Mutations in an antibody Fv modelled against a bacterial DNA polymerase beta-like region

The target was the beta-like region of a bacterial DNA polymerase: MAEIAASIRNSVDLFLAAVKTSYPLTAAYLYGSYAKGTATPWSDIDLALILRTFLHDPYEDQVSLMRLAARIDDRIEPLPFTEDTFTPNNPLVYEIQRYGIPWHDESLASDKPRKISHV

The starting binder was an antibody Fv: VH: EVQLVESGGGLVQPGGSLRLSCVASGLDFDKYAMSWVRQAPGKGLEWVSAISGKGDRSYYSDSVKGRFTISRDSSMNTLYLQMDSLRVEDTAVYFCARQLKEDKSELGETLPNFEYWGQGTLVTVSS VL: QSVVTQPPSVSAAPGQKVTISCSGGSFILEVSSVSWYQQLPGTAPKLLIYDNNKRPSGIPDRFSGSKSGTSATLDITGLQTGDEADYYCGTEDIIKGRAVFGGGTKLTVL

Predicted structure:
């Protein structure tokens, strides 16, 4: 995992934990400037969220996810996909699959040489 | 001066309908999300419904979803609550309330930051 | 059952301090801000505190709020007999997209 400030990691971990209470989240990817190492303090935290299914529809789910992000850290920009729509014939998905950084819970990162972060 | 005045309450039988109105005075009615909050006699506050400043998103508590419809009319500066299939449990004073902050992003409509309240209108559902 | 809980009553003497708590479950107060309302008998609620600790214009600084973790508090100092009222916390259940109120706390000034 690239060097990510602890406050940003805490925000993303809290956000994903909250998402998991209502959404069938299977994976998340960091993309955009934070994945490229070009982020500034004003940069969005771009997250692709891979759901087994949408709860309502892609638009309503994105609005709900953006509302949740705004309560936790308003830099978080969630973008939901299903496994069926997360395919490389979408140019953005191609970029995320090629250059995105999979986001892992600290407990799930035990197979990597990473320090455990606490919120 | 911001004022909210509710009307339309009254006595109605179970299964009946009422429409509540809340007339807002003051500029910028369309910039603010609005809510209905009710209070049964001797009980606490219960949030009922909210509507976005633009009127394009509506939110309901589980207790009223499918029976109540919130709406607004910008030309009349008026918030409405259409109440259908009324039950005895709907007996309460109904307040309209306006959000403290403008609804710019449409992300804050369900925050309970109500700076302005009407004095309420009583709805009694009884056979 | 309420998403957030408040003690049903509190009391203190004039001039004293009282603290009213508001406690929520996971992803309620950890995520969402808290408002506090005073309701005098027969009146509409009055906003005392918004965004955890901010006072609207006209609310004296003897009313203060705070939030930490899954709990929030309203502190009232220099109690006056006119402070005898019901007090409600309000927050958001962001997961369900709903505003919620606590059950209310009756303050008695003895």
């Amino acid at each position: 995992m690239a060097e990510i400030a602890a406050s940003i990691r805490n925000s993303v971990d809290l956000f994903l934990a909250a998402v998991k209470t209502s959404y069938p989240l299977t994976a998340a990817y960091l993309y955009g400037s934070y994945a490229k190492g070009t982020a500034t303090p004003w940069s969005d935290i771009d997250l692709a969220l891979i759901l087994r299914t949408f709860l309502h529809d892609p638009y309503e789910d994105q609005v709900s996810l953006m509302r949740l992000a705004a309560r936790i850290d308003d830099r978080i920009e969630p973008l939901p996909f299903t496994e069926d729509t997360f395919t490389p014939n979408n140019p953005l998905v191609y970029e995320i699959q090629r250059y995105g950084i999979p986001w892992h819970d600290e407990s799930l990162a035990s197979d990597k040489p990473r320090k455990i972060s606490h919120v | 001066e911001v004022q909210l005045v509710e009307s339309g309450g009254g006595l109605v039988q179970p299964g009946g309908s009422l429409r509540l109105s809340c007339v807002a005075s003051g500029l910028d009615f369309d910039k603010y999300a609005m809510s209905w909050v009710r209070q049964a006699p001797g009980k606490g506050l219960e949030w009922v419904s909210a509507i976005s400043g633009k009127g394009d998103r509506s939110y309901y508590s589980d207790s009223v979803k499918g029976r109540f419809t919130i709406s607004r009319d910008s030309s009349m500066n008026t918030l409405y609550l259409q109440m259908d299939s009324l039950r005895v449990e709907d007996t309460a004073v109904y307040f309209c309330a306006r959000q403290l902050k403008e609804d710019k992003s449409e992300l804050g409509e369900t925050l309970p930051n109500f700076e302005y309240w009407g004095q309420g209108t009583l709805v009694t559902v009884s056979s | 059952q309420s998403v957030v809980t408040q003690p049903p009553s509190v009391s203190a003497a004039p001039g004293q301090k009282v603290t009213i708590s508001c406690s929520g479950g996971s992803f309620i107060l950890e995520v969402s801000s808290v408002s506090w309302y005073q309701q005098l008998p027969g009146t509409a609620p009055k906003l005392l505190i918004y965004d955890n600790n901010k006072r609207p214009s006209g609310i004296p600084d003897r009313f203060s709020g705070s939030k930490s973790g899954t709990s929030a508090t309203l502190d009232i100092t220099g109690l006056q007999t006119g402070d005898e009222a019901d007090y409600y916390c309000g927050t958001e259940d962001i997961i369900k997209g709903r505003a919620v109120f606590g059950g209310g706390t009756k303050l008695t000034v003895l």

The site lay on two helical stretches of the target. One offered a mostly nonpolar patch around L14, A17, A18 and T21, while the other mixed the charged E60, R67 and R71 with the hydrophobic M66, L68 and I72. Numbering is sequential along each chain, and binder residues are marked heavy or light. All structures and outcomes were computed, and none was measured in the laboratory.

The first design combined heavy G108Y, light F27Y and light I95L. Heavy G108 in CDR-H3 had only grazed target R71, light F27 in CDR-L1 had covered the nonpolar patch, and light I95 in CDR-L3 had rested on target A18. The calculation strongly favored the combination, which became the current lead. Heavy Y108 lay against target R71, which heavy L111 no longer packed against, and light Y27 kept the phenylalanine's partners. Light L95 reached target V19, S22, Y23, S64, L65 and L68, while light V31 also gained target L68. Leucine's different branching probably let it settle between the helices, though this design could not divide the credit among the mutations.

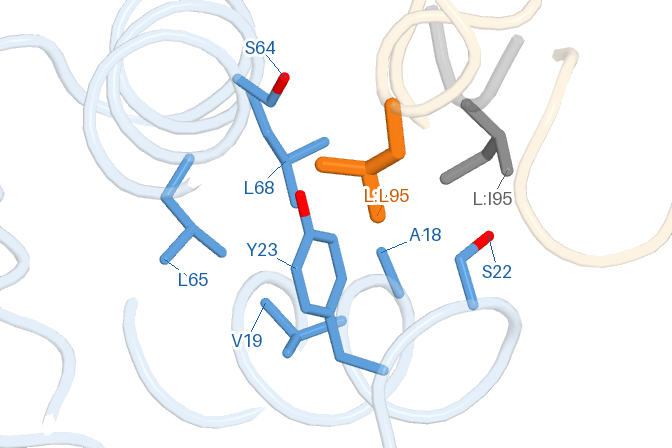
Light I95L is shown with the old side chain gray, the new one orange, and target A18, V19, S22, Y23, S64, L65 and L68 blue. Only one of the repeated predictions is pictured each time, with dashes for its possible hydrogen bonds; the text follows the consensus of the predictions, so the two can differ.

The second design introduced heavy Y59D, light I94F and light L95F. Heavy Y59 in CDR-H2 had hydrogen-bonded to target R67, light I94 had packed against target R67, L68 and R71, and light L95 had bridged the helices. This set was strongly disfavored, and no reliable pose emerged. The phenyl rings may have crowded CDR-L3, or the tyrosine may have been missed; the effects could not be separated.

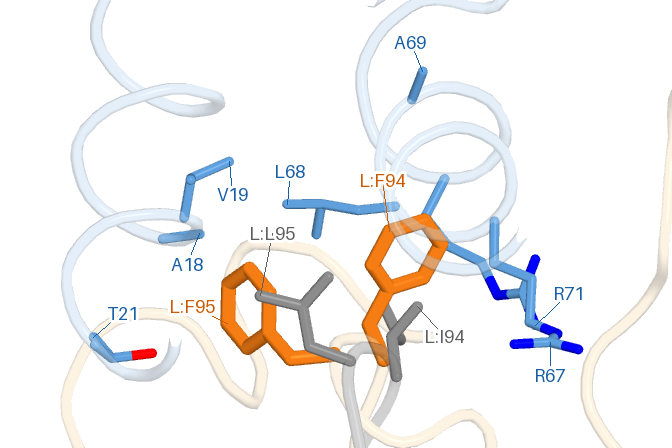
Light L95F and I94F are laid onto the earlier pose, near target A18, V19, R67, L68 and R71.

Light E92Q altered a CDR-L3 glutamate that formed a salt bridge with target R71. The calculation disfavored it by a wide margin and could not place the binder with confidence. Because glutamine preserves the size of glutamate but removes its charge, the ion pair was probably what mattered.

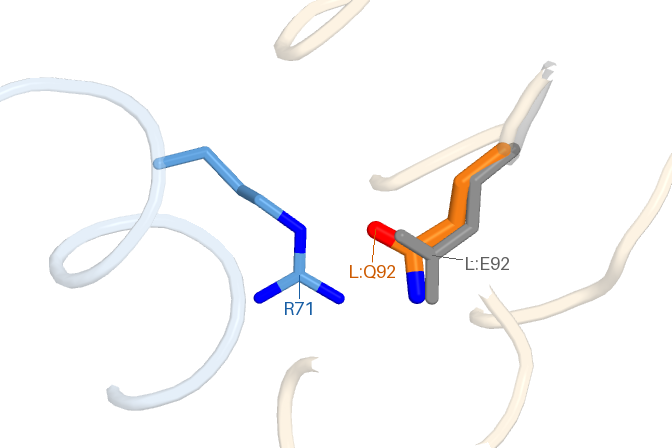
Light E92Q is overlaid on the earlier pose beside target R71.

Light S26V replaced a CDR-L1 serine in marginal contact with target T21. It was heavily disfavored, leaving no dependable model of the complex. So slight a contact did not explain the result, although a branched, nonpolar side chain might have disturbed the loop next to light Y27.

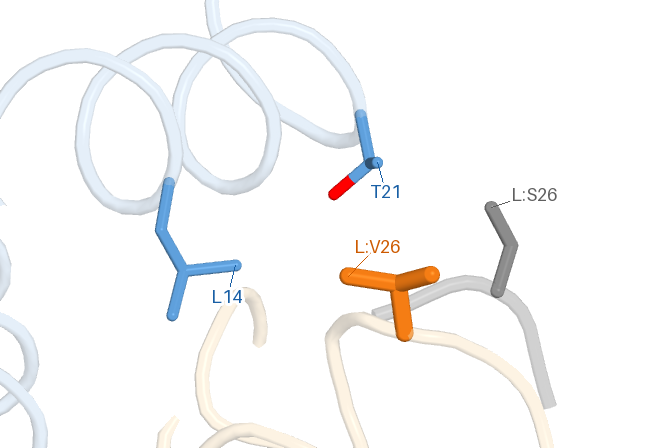
Light S26V is placed on the earlier pose with target L14 and T21.

Heavy Y108G restored the starting glycine, removing the ring that lay against target R71. The reversal was strongly disfavored, and the pose became uncertain. This isolated the tyrosine as important to the current lead, plausibly because an aromatic face gives the long arginine side chain a broad surface to rest on.

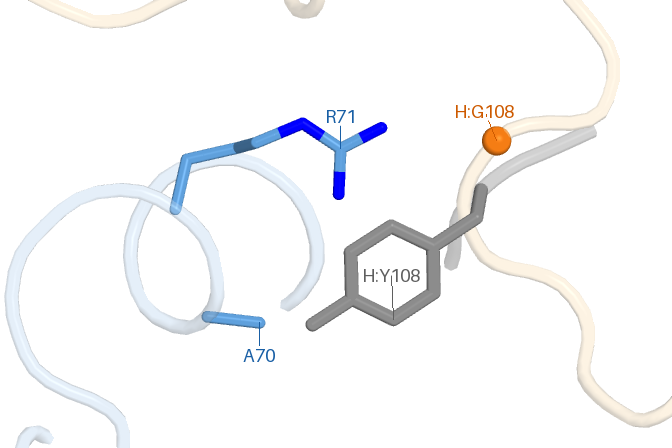
Heavy Y108G is shown with target A70 and R71.

Light I94V trimmed one carbon from the side chain that met target R67, L68 and R71. The calculation favored this design, and it became the current lead. Valine kept those partners and added a backbone hydrogen bond with target R67. Heavy Y108 also gained packing against target A70 and a hydrogen bond to its backbone. The smaller residue may have allowed both CDR3 loops to sit closer to the helix.

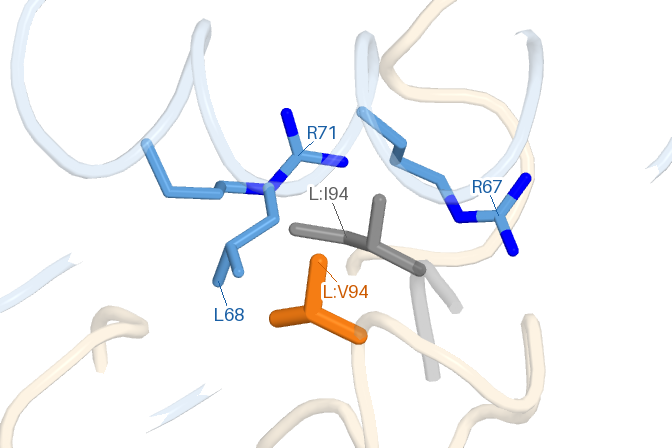
Light I94V appears among target R67, L68 and R71.

Heavy Y108E put an acid in place of the tyrosine that now touched target A70 and R71. It was disfavored relative to the current lead. The glutamate only brushed target R71, and heavy L111 resumed packing there. Together with the glycine result, this suggested that the position depended on the ring's surface, which a complementary charge could not replace.

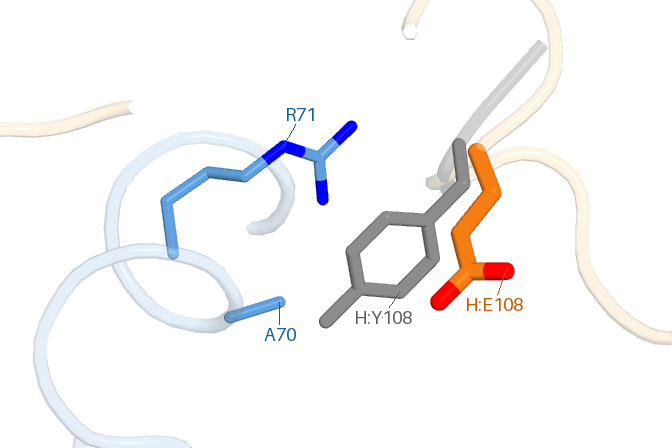
Heavy Y108E is drawn beside target A70 and R71.

Light S32F enlarged a CDR-L1 serine that had scarcely reached target R71. The calculation strongly disfavored the mutation and gave no trustworthy pose. There may have been no room for a ring, since that arginine was already surrounded by heavy Y108, light E92 and light V94.

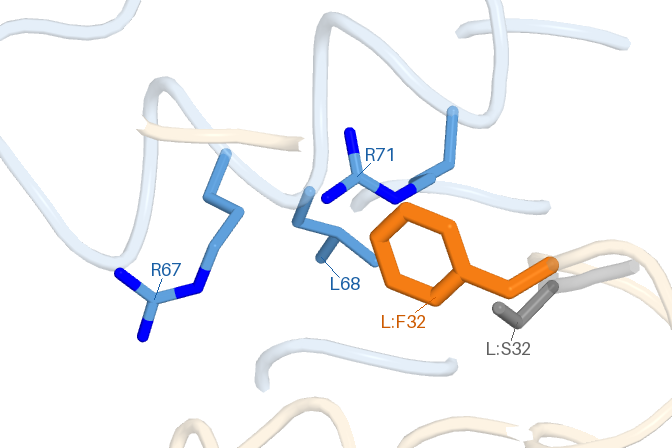
Light S32F is laid onto the earlier pose near target R67, L68 and R71.

Heavy E109T changed a CDR-H3 glutamate that had paired with target R67 in the starting design but had no consistent target contact in the current lead. The mutation was favored and carried forward. Threonine made no lasting contact either. Elsewhere, heavy R57 gained a salt bridge with target E60 and packing against target V63, and heavy Y59 gained a hydrogen bond to target R67, while light L95 lost a backbone hydrogen bond with target S64. The benefit therefore appeared indirect, perhaps a change in local charge or loop shape that helped CDR-H2 engage.

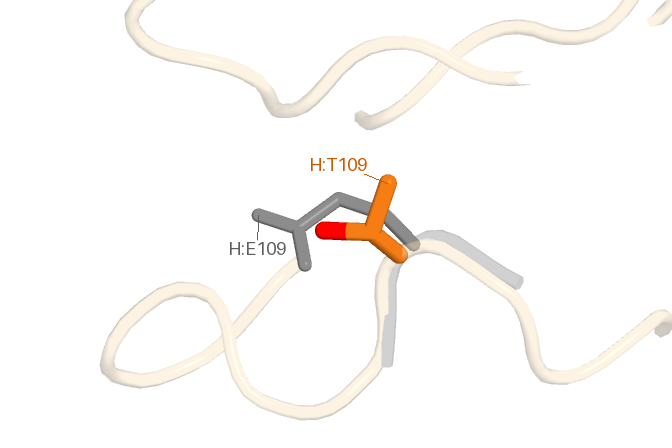
Heavy E109T is shown with no target residue near enough to be drawn.

The next design combined heavy L107E, light Y27I and light G97Q. Heavy L107 had packed against target M66 and A70 and made a backbone hydrogen bond with target R71. Light Y27 had covered the nonpolar patch, and light G97 had just reached target R67. The calculation strongly disfavored the set. Heavy E107 kept the backbone bond but lost the packing, light I27 retained the tyrosine's partners, and light Q97 touched target H56 and hydrogen-bonded to target E60 and S64. The light chain gained some further packing, but heavy R57 left target V63, heavy Y108 left target R71, and light V94 lost its backbone bond. Placing a charge against target M66 and A70 was a plausible cost, but no mutation was tested alone.

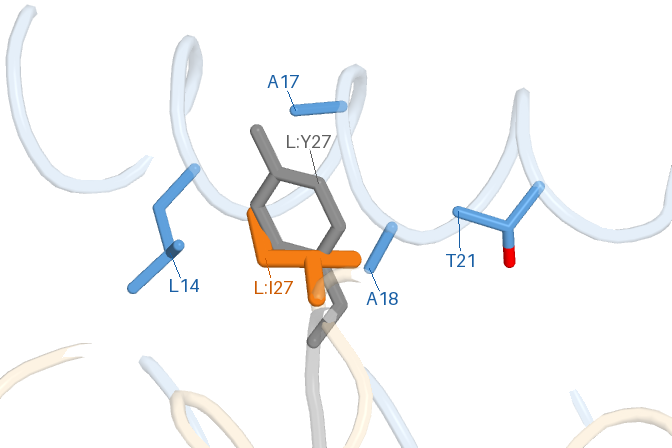
Light Y27I is shown against target L14, A17, A18 and T21.

Light V94L lengthened the residue that packed against target R67, L68 and R71 and made a backbone bond with that R67. It was disfavored by a large margin. Leucine kept the bond but stopped packing against target R67. Heavy Y59 traded its hydrogen bond to that arginine for packing, heavy L107 and T110 picked up contacts with it, and light L95 lost target Y23 and S64. Since isoleucine had also trailed valine, the position seemed to suit a compact, beta-branched side chain that left its neighbor undisturbed.

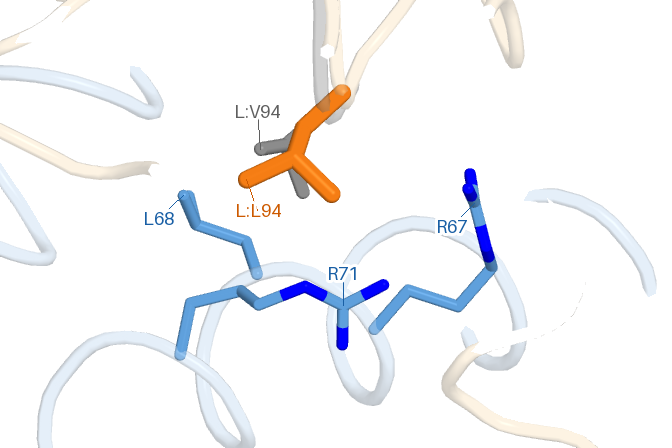
Light V94L is drawn with target R67, L68 and R71.

Light L95G removed the side chain lodged among target V19, S22, Y23, S64 and L68. The calculation heavily disfavored it. Glycine retained only a glancing contact with target S22, and heavy L107 shifted from target A70 to R67. The loss probably reflected an unfilled space between the helices, perhaps compounded by a more flexible loop.

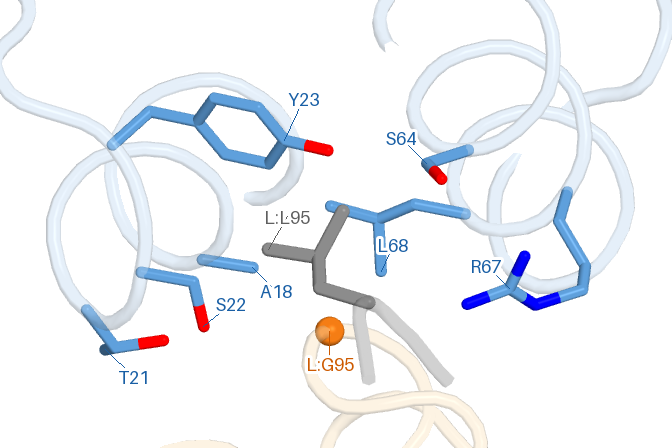
Light L95G is shown near target A18, T21, S22, Y23, S64, R67 and L68.

Heavy L111K placed a positive charge at a CDR-H3 position that only skimmed target R71. This design was strongly disfavored. Lysine found no stable partner and the pose shifted, breaking the contacts of heavy R57, Y59 and L107 with target E60, R67 and A70, respectively. The leucine may have supported the loop's shape, or the lysine may have been repelled by the target's arginines.

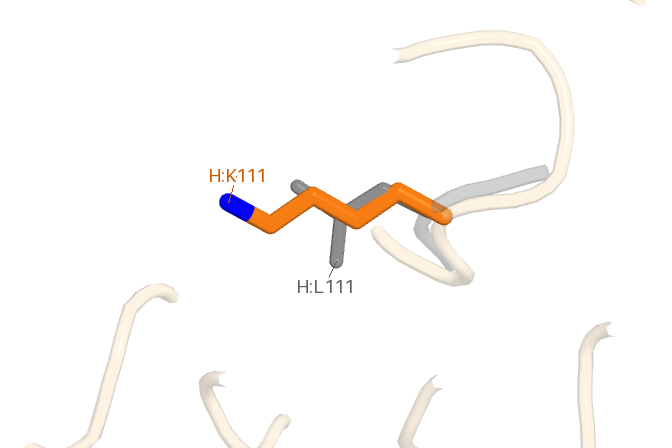
Heavy L111K is shown with the old binder laid onto the new pose and no target residue close enough to draw.

Light V94E put a carboxylate where valine met target R67, L68 and R71. The calculation strongly disfavored it, and the binder could not be reliably positioned. Despite the flanking positive charges, this spot probably behaved as a tight nonpolar pocket, lined by the leucine and the hydrocarbon stems of the arginines.

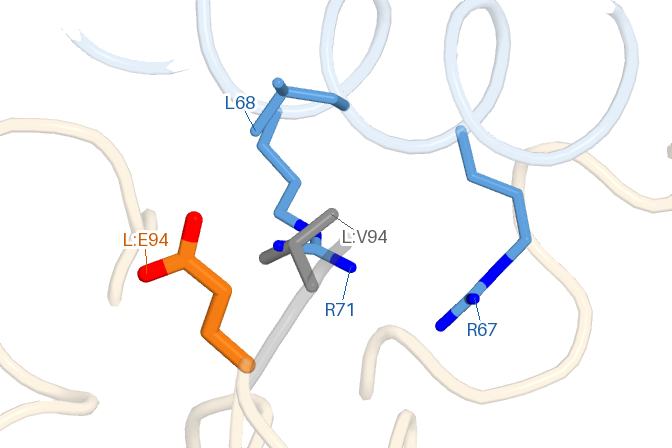
Light V94E appears beside target R67, L68 and R71.

The best design carried heavy G108Y and E109T with light F27Y, I94V and I95L. It was strongly favored over the start and had a confidently predicted interface. Its sequence was: VH: EVQLVESGGGLVQPGGSLRLSCVASGLDFDKYAMSWVRQAPGKGLEWVSAISGKGDRSYYSDSVKGRFTISRDSSMNTLYLQMDSLRVEDTAVYFCARQLKEDKSELYTTLPNFEYWGQGTLVTVSS VL: QSVVTQPPSVSAAPGQKVTISCSGGSYILEVSSVSWYQQLPGTAPKLLIYDNNKRPSGIPDRFSGSKSGTSATLDITGLQTGDEADYYCGTEDVLKGRAVFGGGTKLTVL

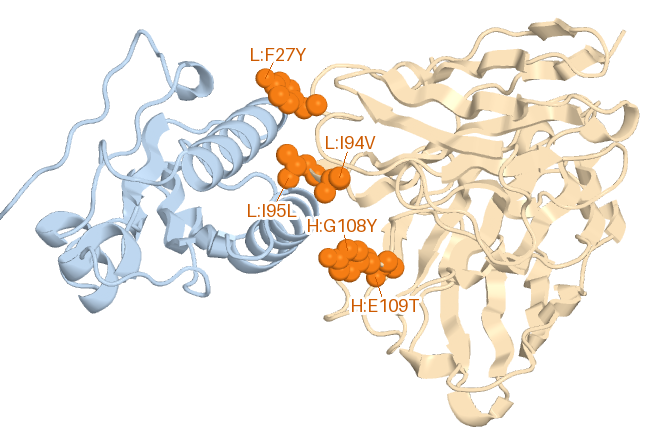
The final complex is shown with the target pale blue, the binder pale orange, and the side chains that differ from the start as orange spheres.

Overall, the predictions favored a binder that enclosed target R71 and filled the space between the helices. This called for an acid at light 92, an aromatic ring at heavy 108, a compact valine at light 94 and a hydrophobic side chain such as leucine at light 95. Around that core, light Y27 and V31 and heavy L107 covered nonpolar surface, while heavy R57 and Y59 made polar contacts with target E60 and R67, although none of these was tested alone. Away from firm contact, the predictions preferred threonine to glutamate at heavy 109 and leucine to lysine at heavy 111. They disfavored bulkier nonpolar replacements for the serines at light 26 and 32, larger side chains at light 94, and glycine at light 95 or heavy 108. They also disfavored exchanging a packing residue for an acid, even next to the target's arginines.